User: How does a nanobody grip a site where exposed backbone and greasy valines lie among lysines and arginines? The target is the sensory transduction protein regX3 from a Lachnospiraceae bacterium.

Target sequence: MELISRVKALLRRTKDMVETPVLTSGSIEVDTEKRIVTVNGAVCELTFKEFELLKMLLINQGIVLSRNKIMDQVWGFDYEGESRTVDMHIKTLRQKLGEGGGAIKTVRNVGYVMGR

Starting nanobody: DVQLVESGGGLVNPGGSLRLSCAASGRITSNNRMGWFRQAPGKEREFVVAIEWSGTTYDAVSLEGRFTISRDNAKNTVYLQINSLRPEDTAVYYCASEEGDEDDIEIDPNSFPYWGQGTLVTVSS

A model of the two together, with the target as the first chain:
């Protein structure tokens, strides 16, 4: 189909300039393309969901995120699990980040924020 | 006890900017958190932004980055820069203060012990 072929050609020509985003908060550094996380330069091994959760917090640094919004973004809008899933992942993420985990703050009765 | 005095409110055109100030006095330590809340007519008081002694800041999700808080610890003063003002930003803006652990954040207005008298911001429609 000619229309689909023309769209593909345009996409190939115009959208190749993507910088690799490196996200930081204090001692935490995340290379989102390579999916590498370091804390004070030491590699930190995260599960897929822990990585996506950390990435969301860093992209939204300084913005208070409700448990429901976190669940929607990380697990998807149709995920039917409990908001407690978010709390458990925050707990393990904080533990794996060590001292870097202090950057993730609890907002009582609301959710979480990574301070700006 | 802590006393808070706000200033800088007023009437402004849509798209304009204002800078609010809150001078704090009394017993303030390096555990101090300062914040701005607002109350529009007929609405409940809502969290806007907060800043820790360290300079770390937190925003409400709905603010779209238009609100910036800063502090000068030597003067015990916090500032709120409000940009791209809209009629729905019309509210009384309150400065609030607490001493608290940076690891556990409270944004419920009923939990803050110290408040200023408020300063009115009106954005003409």
């Amino acid at each position: 189909m000619e229309l689909i072929s023309r769209v593909k050609a345009l996409l190939r020509r115009t959208k190749d300039m993507v910088e690799t985003p490196v996200l930081t908060s204090g001692s935490i550094e995340v290379d989102t393309e390579k999916r590498i996380v370091t804390v004070n330069g030491a590699v930190c091994e995260l599960t897929f969901k822990e990585f996506e959760l950390l990435k969301m917090l860093l992209i939204n640094q300084g913005i208070v995120l409700s448990r429901n919004k976190i669940m929607d973004q990380v697990w998807g809008f149709d995920y039917e699990g409990e908001s407690r899933t978010v709390d458990m992942h925050i707990k393990t993420l904080r533990q794996k980040l060590g001292e870097g985990g202090g950057a993730i703050k609890t907002v009582r009765n609301v959710g979480y924020v990574m301070g700006r | 006890d802590v006393q808070l005095v706000e200033s800088g409110g007023g009437l402004v055109n849509p798209g304009g900017s204002l800078r609010l100030s809150c001078a704090a006095s009394g017993r303030i330590t390096s555990n101090n958190r300062m914040g701005w809340f607002r109350q529009a007519p007929g609405k409940e008081r809502e969290f806007v932004v907060a800043i820790e002694w360290s300079g770390t800041t937190y925003d409400a999700v709905s603010l779209e980055g238009r609100f910036t808080i800063s502090r000068d610890n030597a003067k015990n003063t916090v500032y709120l820069q409000i940009n791209s003002l809209r009629p729905e930003d019309t509210a009384v803006y309150y400065c609030a203060s607490e001493e608290g652990d940076e690891d556990d954040i409270e944004i419920d207005p009923n939990s803050f012990p110290y408040w200023g008298q408020g300063t009115l911001v009106t954005v003409s429609s």

Advisor: It has to pair with backbone, cover nonpolar surface and accommodate positive charge all at once. Every structure and binding outcome here is computed, and none is measured. Numbering runs sequentially along each chain, without an antibody scheme.

Initially, the binder's CDR2 loop lies along target residues 62 to 64 and reaches Lys105, Val113, Gly115 and Arg116, while its acidic CDR3 follows target residues 105 to 110. Each mutant is compared with the baseline, the best design so far.

User: Do Tyr58Lys and Asp59Ile make the binder stickier?

Advisor: No, it is predicted to be far less sticky. Binder Tyr58 rests on target Lys105, Val113 and Gly115. Binder Asp59 forms backbone hydrogen bonds with target Gly62 and Val64 and a salt bridge with Arg116. The mutant has no reliable pose, perhaps because it loses both ring and acid while adding positive charge near a lysine.

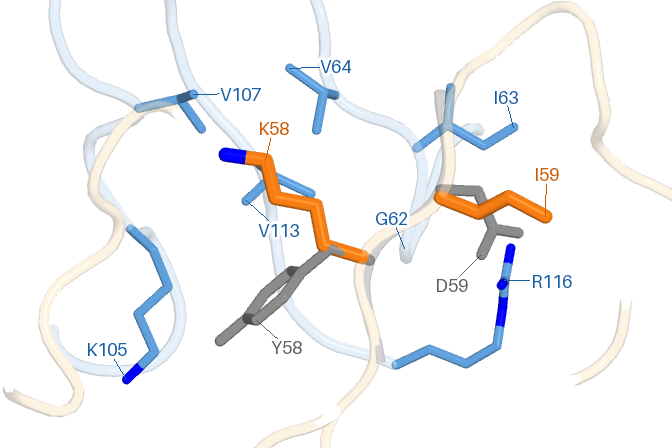
Tyr58Lys and Asp59Ile near target Val64, Lys105, Val113 and Arg116, with old side chains gray, new ones orange and target residues blue. Dashes in these pictures mark polar contacts in a single prediction; the description keeps to bonds found in a majority of the models.

User: Do Asp104Val and Ile105Leu favour binding or disfavour it?

Advisor: They favour it in the predictions, and become the baseline. In CDR3, Val104 gives up aspartate's salt bridge but still lies against target Arg108. Leu105 keeps contact with target Val107 and a backbone bond to Thr106, losing the one to Arg108. At target Lys105, a salt bridge from binder Asp103 disappears and a backbone hydrogen bond from Glu102 appears. Valine may suit arginine's hydrocarbon stem, though neither change is tested alone.

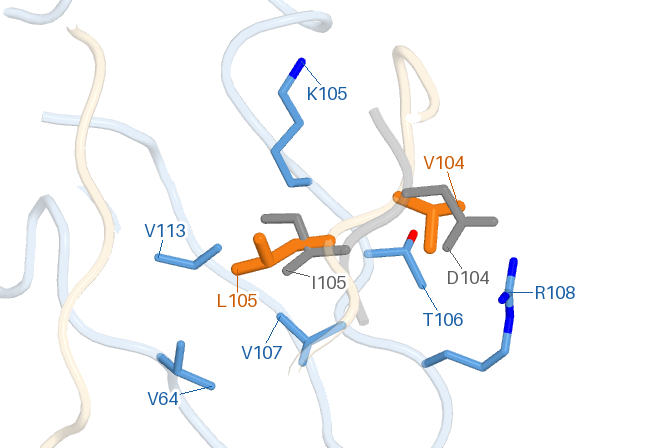
Asp104Val and Ile105Leu beside target Lys105, Thr106, Val107 and Arg108.

User: Tyr58Arg, Asp59Ile and Glu102Arg: keep or toss?

Advisor: Toss; predicted binding worsens sharply. With no dependable pose, neither the CDR2 contacts nor binder Glu102's bond to target Lys105 can be traced. Adding two arginines and removing two acids plausibly clashes with this basic surface.

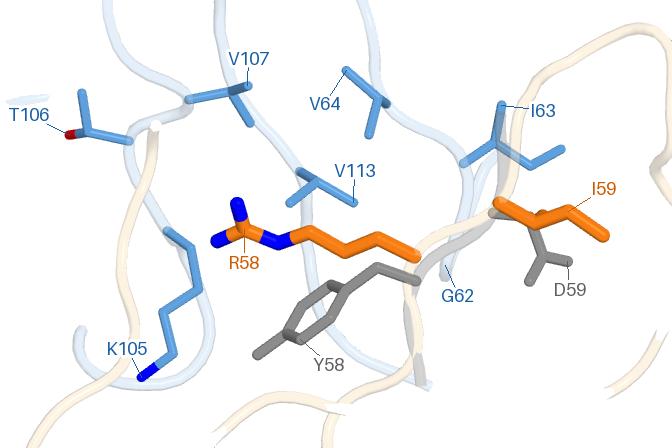
Tyr58Arg and Asp59Ile near target Gly62, Val64, Lys105 and Val113.

User: I only have budget for mutants that improve binding. Does Arg33Tyr with Thr57Ser and Asp59Glu qualify?

Advisor: It qualifies; predicted binding goes up, and all three changes join the baseline. In CDR1, Tyr33 grazes target Lys105, where arginine has no lasting contact. Binder Ser57 preserves the backbone bond to target Arg116. The longer Glu59 keeps aspartate's interactions and also leans on target Ile63. Binder Glu52 gains a salt bridge with target Lys105, possibly helped by the removal of a nearby positive charge.

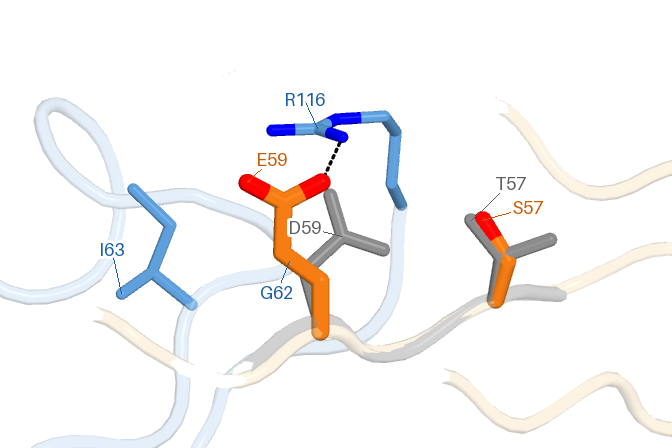
Thr57Ser and Asp59Glu beside target Gly62, Ile63 and Arg116.

User: Do Glu98Arg and Asp103Gln improve binding?

Advisor: Yes, according to the predictions, so both enter the baseline. Binder position 98 has no persistent target contact either way. Gln103 keeps the backbone pairing with target Thr106 and adds a hydrogen bond, involving backbone, to target Arg94. Binder Asp101 gains one to target Lys105. The loop may settle better with less crowded negative charge, but the two contributions cannot be separated.

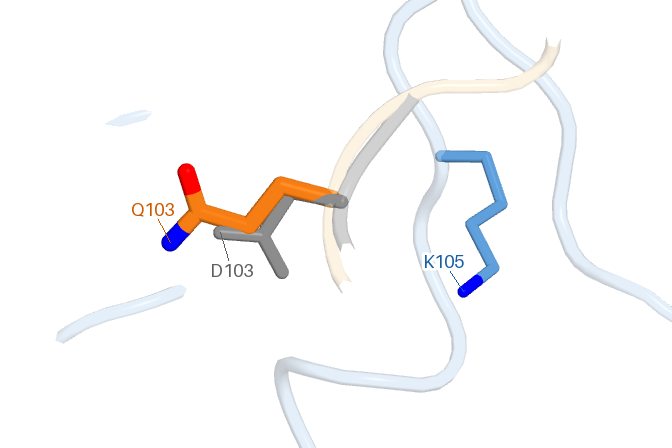
Asp103Gln near target Lys105.

User: Assess whether Tyr58Lys and Glu106Leu damage binding.

Advisor: They do; predicted binding suffers badly, and no trustworthy pose emerges. The changes remove the binder's ring over target Val113 and the acid that pairs with target Arg108. Either loss could matter.

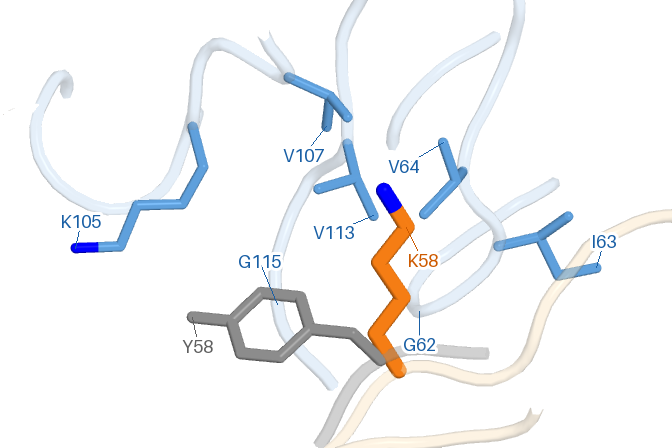
Tyr58Lys near target Lys105, Val113 and Gly115.

User: Do Tyr58His and Asp101Ser make it stickier?

Advisor: No, much less sticky in the model. The smaller, more polar His58 reaches target Val113 but misses Lys105 and Gly115. Binder Ser101 only brushes target Lys105, without the earlier hydrogen bond, and the bonds to target Arg116 from Ser57 and to Arg94 from Gln103 vanish. A ring alone seems insufficient.

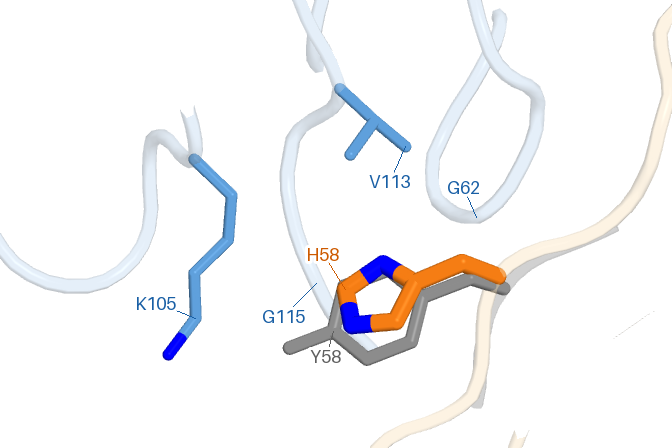
Tyr58His beside target Lys105, Val113 and Gly115.

User: Do Glu52Gly, Tyr58Phe and Val104Leu favour binding or disfavour it?

Advisor: They are predicted to disfavour it. Binder Gly52 loses glutamate's by now faint touch on target Lys105. Phe58 sits on target Val64 and Val113, leaving Lys105 and Gly115, so tyrosine's hydroxyl may help position the ring. Leu104 spans target Thr106 and Arg108, but the binder's Asp101 and Gln103 lose their bonds to target Lys105 and Arg94. New contacts elsewhere apparently fail to compensate.

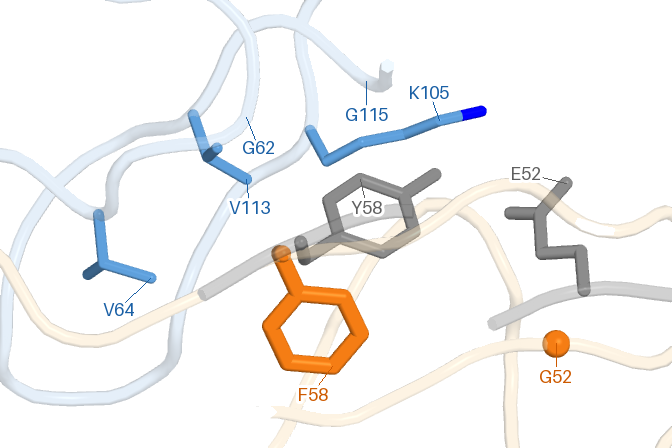
Glu52Gly and Tyr58Phe near target Val64, Lys105, Val113 and Gly115.

User: Tyr58Leu with Leu105Ile: keep or toss?

Advisor: Toss; computed binding falls a long way. Like phenylalanine, Leu58 touches target Val64 and Val113 while missing Lys105 and Gly115. Binder Ile105 regains the backbone bond to target Arg108 but loses contact with Val107. The Asp101 and Gln103 bonds just mentioned go again. Being hydrophobic appears not to be enough at position 58.

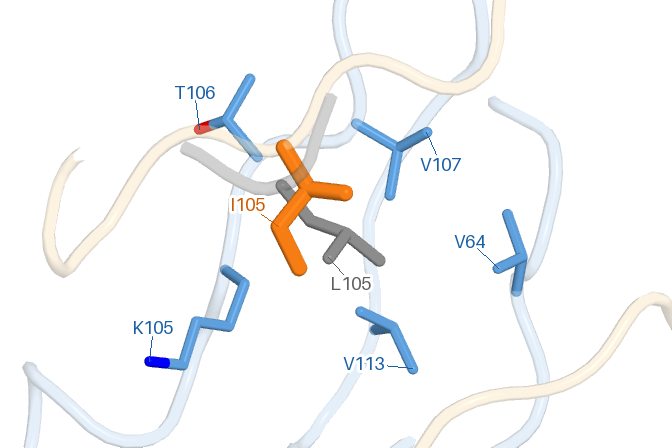
Leu105Ile beside target Lys105, Thr106 and Val107.

User: On my budget, does Val104Ser with Glu106Asp qualify?

Advisor: It doesn't; predicted binding goes down. Binder Asp106 maintains the salt bridge with target Arg108, but small, polar Ser104 leaves that arginine and only skims target Lys105 and Thr106. Lost nonpolar cover is a plausible cause, although the shorter acid may contribute.

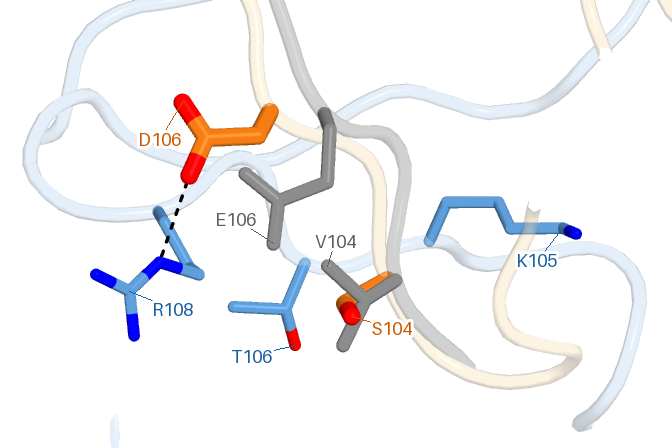
Val104Ser and Glu106Asp beside target Lys105, Thr106 and Arg108.

User: Do Glu52Val and Tyr58Ser improve binding?

Advisor: No, they make modelled binding much worse. Neither new residue holds onto the target, and the binder moves. Its Thr56 leaves target Gly115, while Ser57 and Glu59 lose backbone bonds to target Arg116 and Gly62. The tyrosine may brace this whole stretch of CDR2.

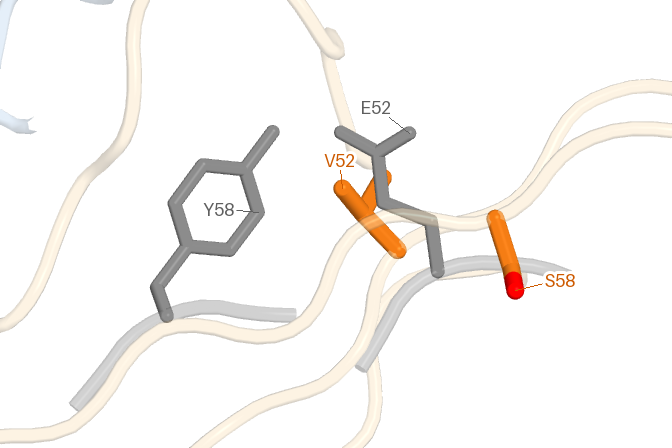
Glu52Val and Tyr58Ser, with no target residue close enough to draw.

User: Assess whether Thr56Tyr and Val104Gly damage binding.

Advisor: They do; the predicted loss is large. Binder Tyr56 keeps threonine's contact with target Gly115 and adds Lys105, while Tyr58 loses both and picks up Val64. That suggests two rings competing for one spot. Binder Ser57 also loses its bond to target Arg116, and Gly104, with no side chain, scarcely meets target Thr106 and Arg108.

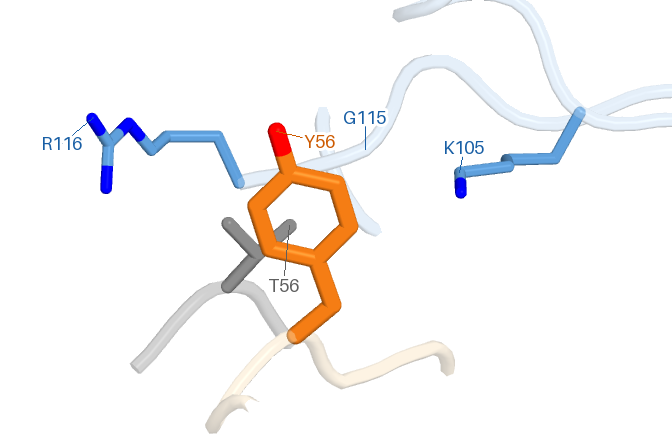
Thr56Tyr beside target Lys105, Gly115 and Arg116.

User: Do Tyr58Asn and Ile107Val make it stickier?

Advisor: No, it is expected to be far less sticky, with no credible pose. Asparagine offers little of tyrosine's broad face, and valine shortens the binder side chain that rests on target Val107. Both probably reduce nonpolar contact.

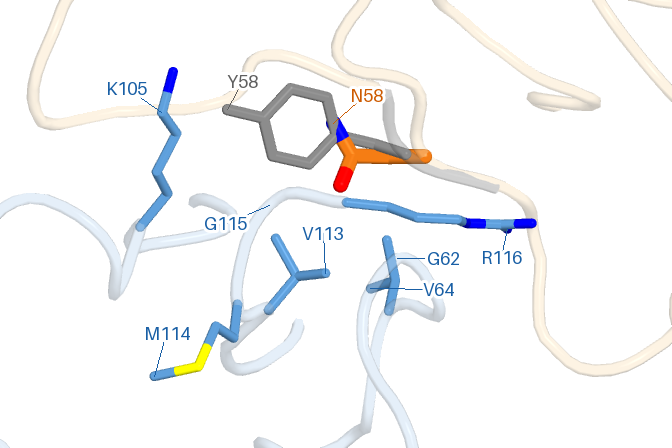
Tyr58Asn near target Lys105, Val113 and Gly115.

User: Do Gly55Arg and Ser57Asn favour binding or disfavour it?

Advisor: They strongly disfavour it in the predictions. Binder Gly55 lies just within reach of target Arg116, and Ser57 pairs with that residue's backbone. Neither replacement keeps contact. The binder repositions, pulling Thr56 off target Gly115 and Tyr58 off Lys105 and Val113. Added bulk, or one arginine repelling another, could explain this.

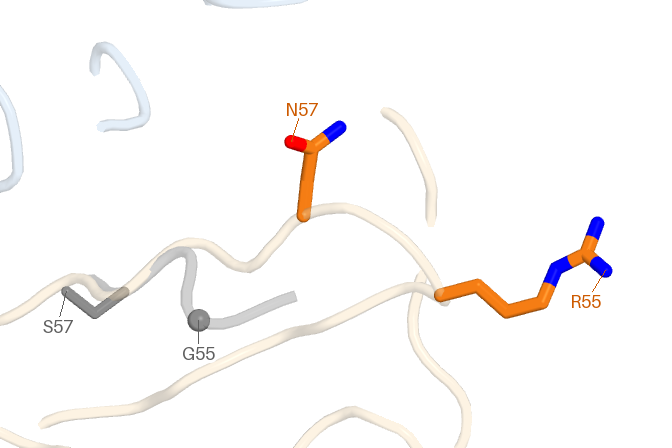
Gly55Arg and Ser57Asn, with no target residue near enough to show.

User: Tyr58Ser and Val104Thr: keep or toss?

Advisor: Toss; predicted binding drops steeply. Binder Thr104, shaped like valine, stays against target Arg108, but Ser58 again makes no lasting contact, and Asp101 loses its bond to target Lys105. The missing ring is the likelier cause.

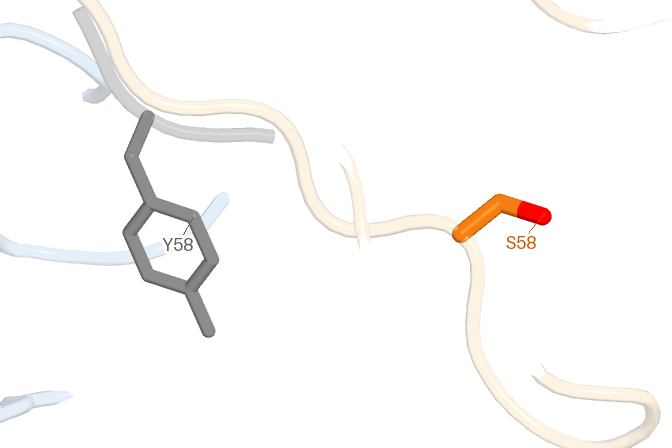
Tyr58Ser, with no target residue within drawing range.

User: Does Tyr58Arg with Ile107Val earn a place in my budget?

Advisor: It doesn't; computed binding goes far down, and the pose is too uncertain to read. Arginine would put positive charge beside target Lys105, while valine offers target Val107 less surface. The predictions cannot apportion the blame.

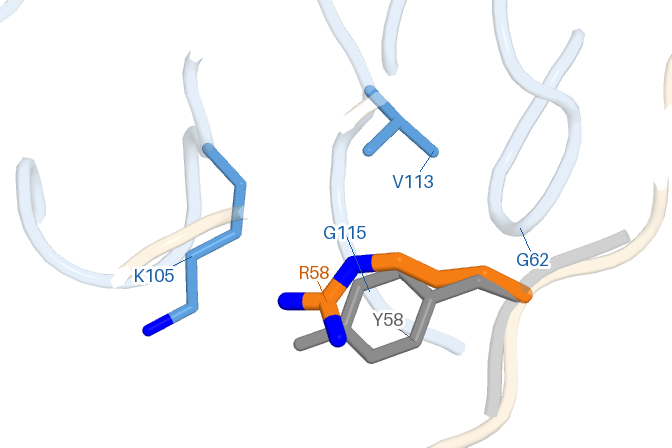
Tyr58Arg near target Lys105, Val113 and Gly115.

User: Which design is best overall, and what does this target want?

Advisor: The best carries Arg33Tyr, Thr57Ser, Asp59Glu, Glu98Arg, Asp103Gln, Asp104Val and Ile105Leu. It is predicted to bind far better than the starting nanobody, with a confidently modelled interface.

Final sequence: DVQLVESGGGLVNPGGSLRLSCAASGRITSNNYMGWFRQAPGKEREFVVAIEWSGTSYEAVSLEGRFTISRDNAKNTVYLQINSLRPEDTAVYYCASREGDEQVLEIDPNSFPYWGQGTLVTVSS

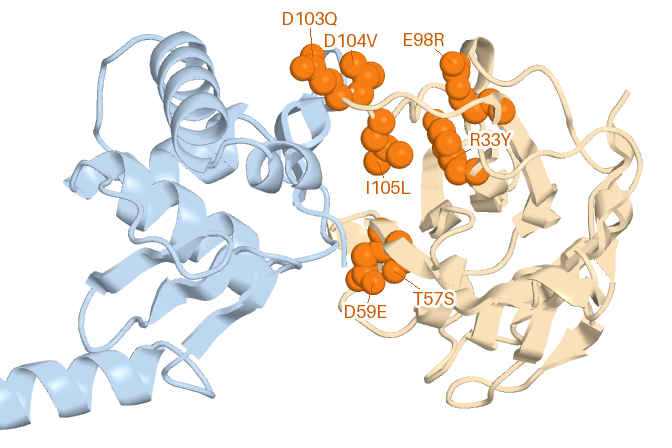
The final complex, with the target pale blue, the binder pale orange and side chains that differ from the start as orange spheres.

The predictions favour two loops held by backbone hydrogen bonds and supported by well-fitted side chains. In CDR2, they favour Tyr58 over target Lys105, Val113 and Gly115. Every mutant replacing it fares worse, though each carries other changes too. Around it, they favour small residues at binder positions 55 to 57, with Ser57 paired to target Arg116, and Glu59 bonded to the backbone of target Gly62 and Val64 while leaning on Ile63.

In CDR3, they favour Asp101 and Glu102 by target Lys105, and neutral Gln103 bonding to target Arg94 and Thr106. Nonpolar Val104 and an acid at binder position 106 suit target Arg108, while binder Leu105 and Ile107 cover target Val107.

The predictions argue against bulk or positive charge in CDR2's contact stretch, and against serine or glycine at binder position 104. They also discourage simply maximising acids, since the preferred design trades several away despite facing a basic surface.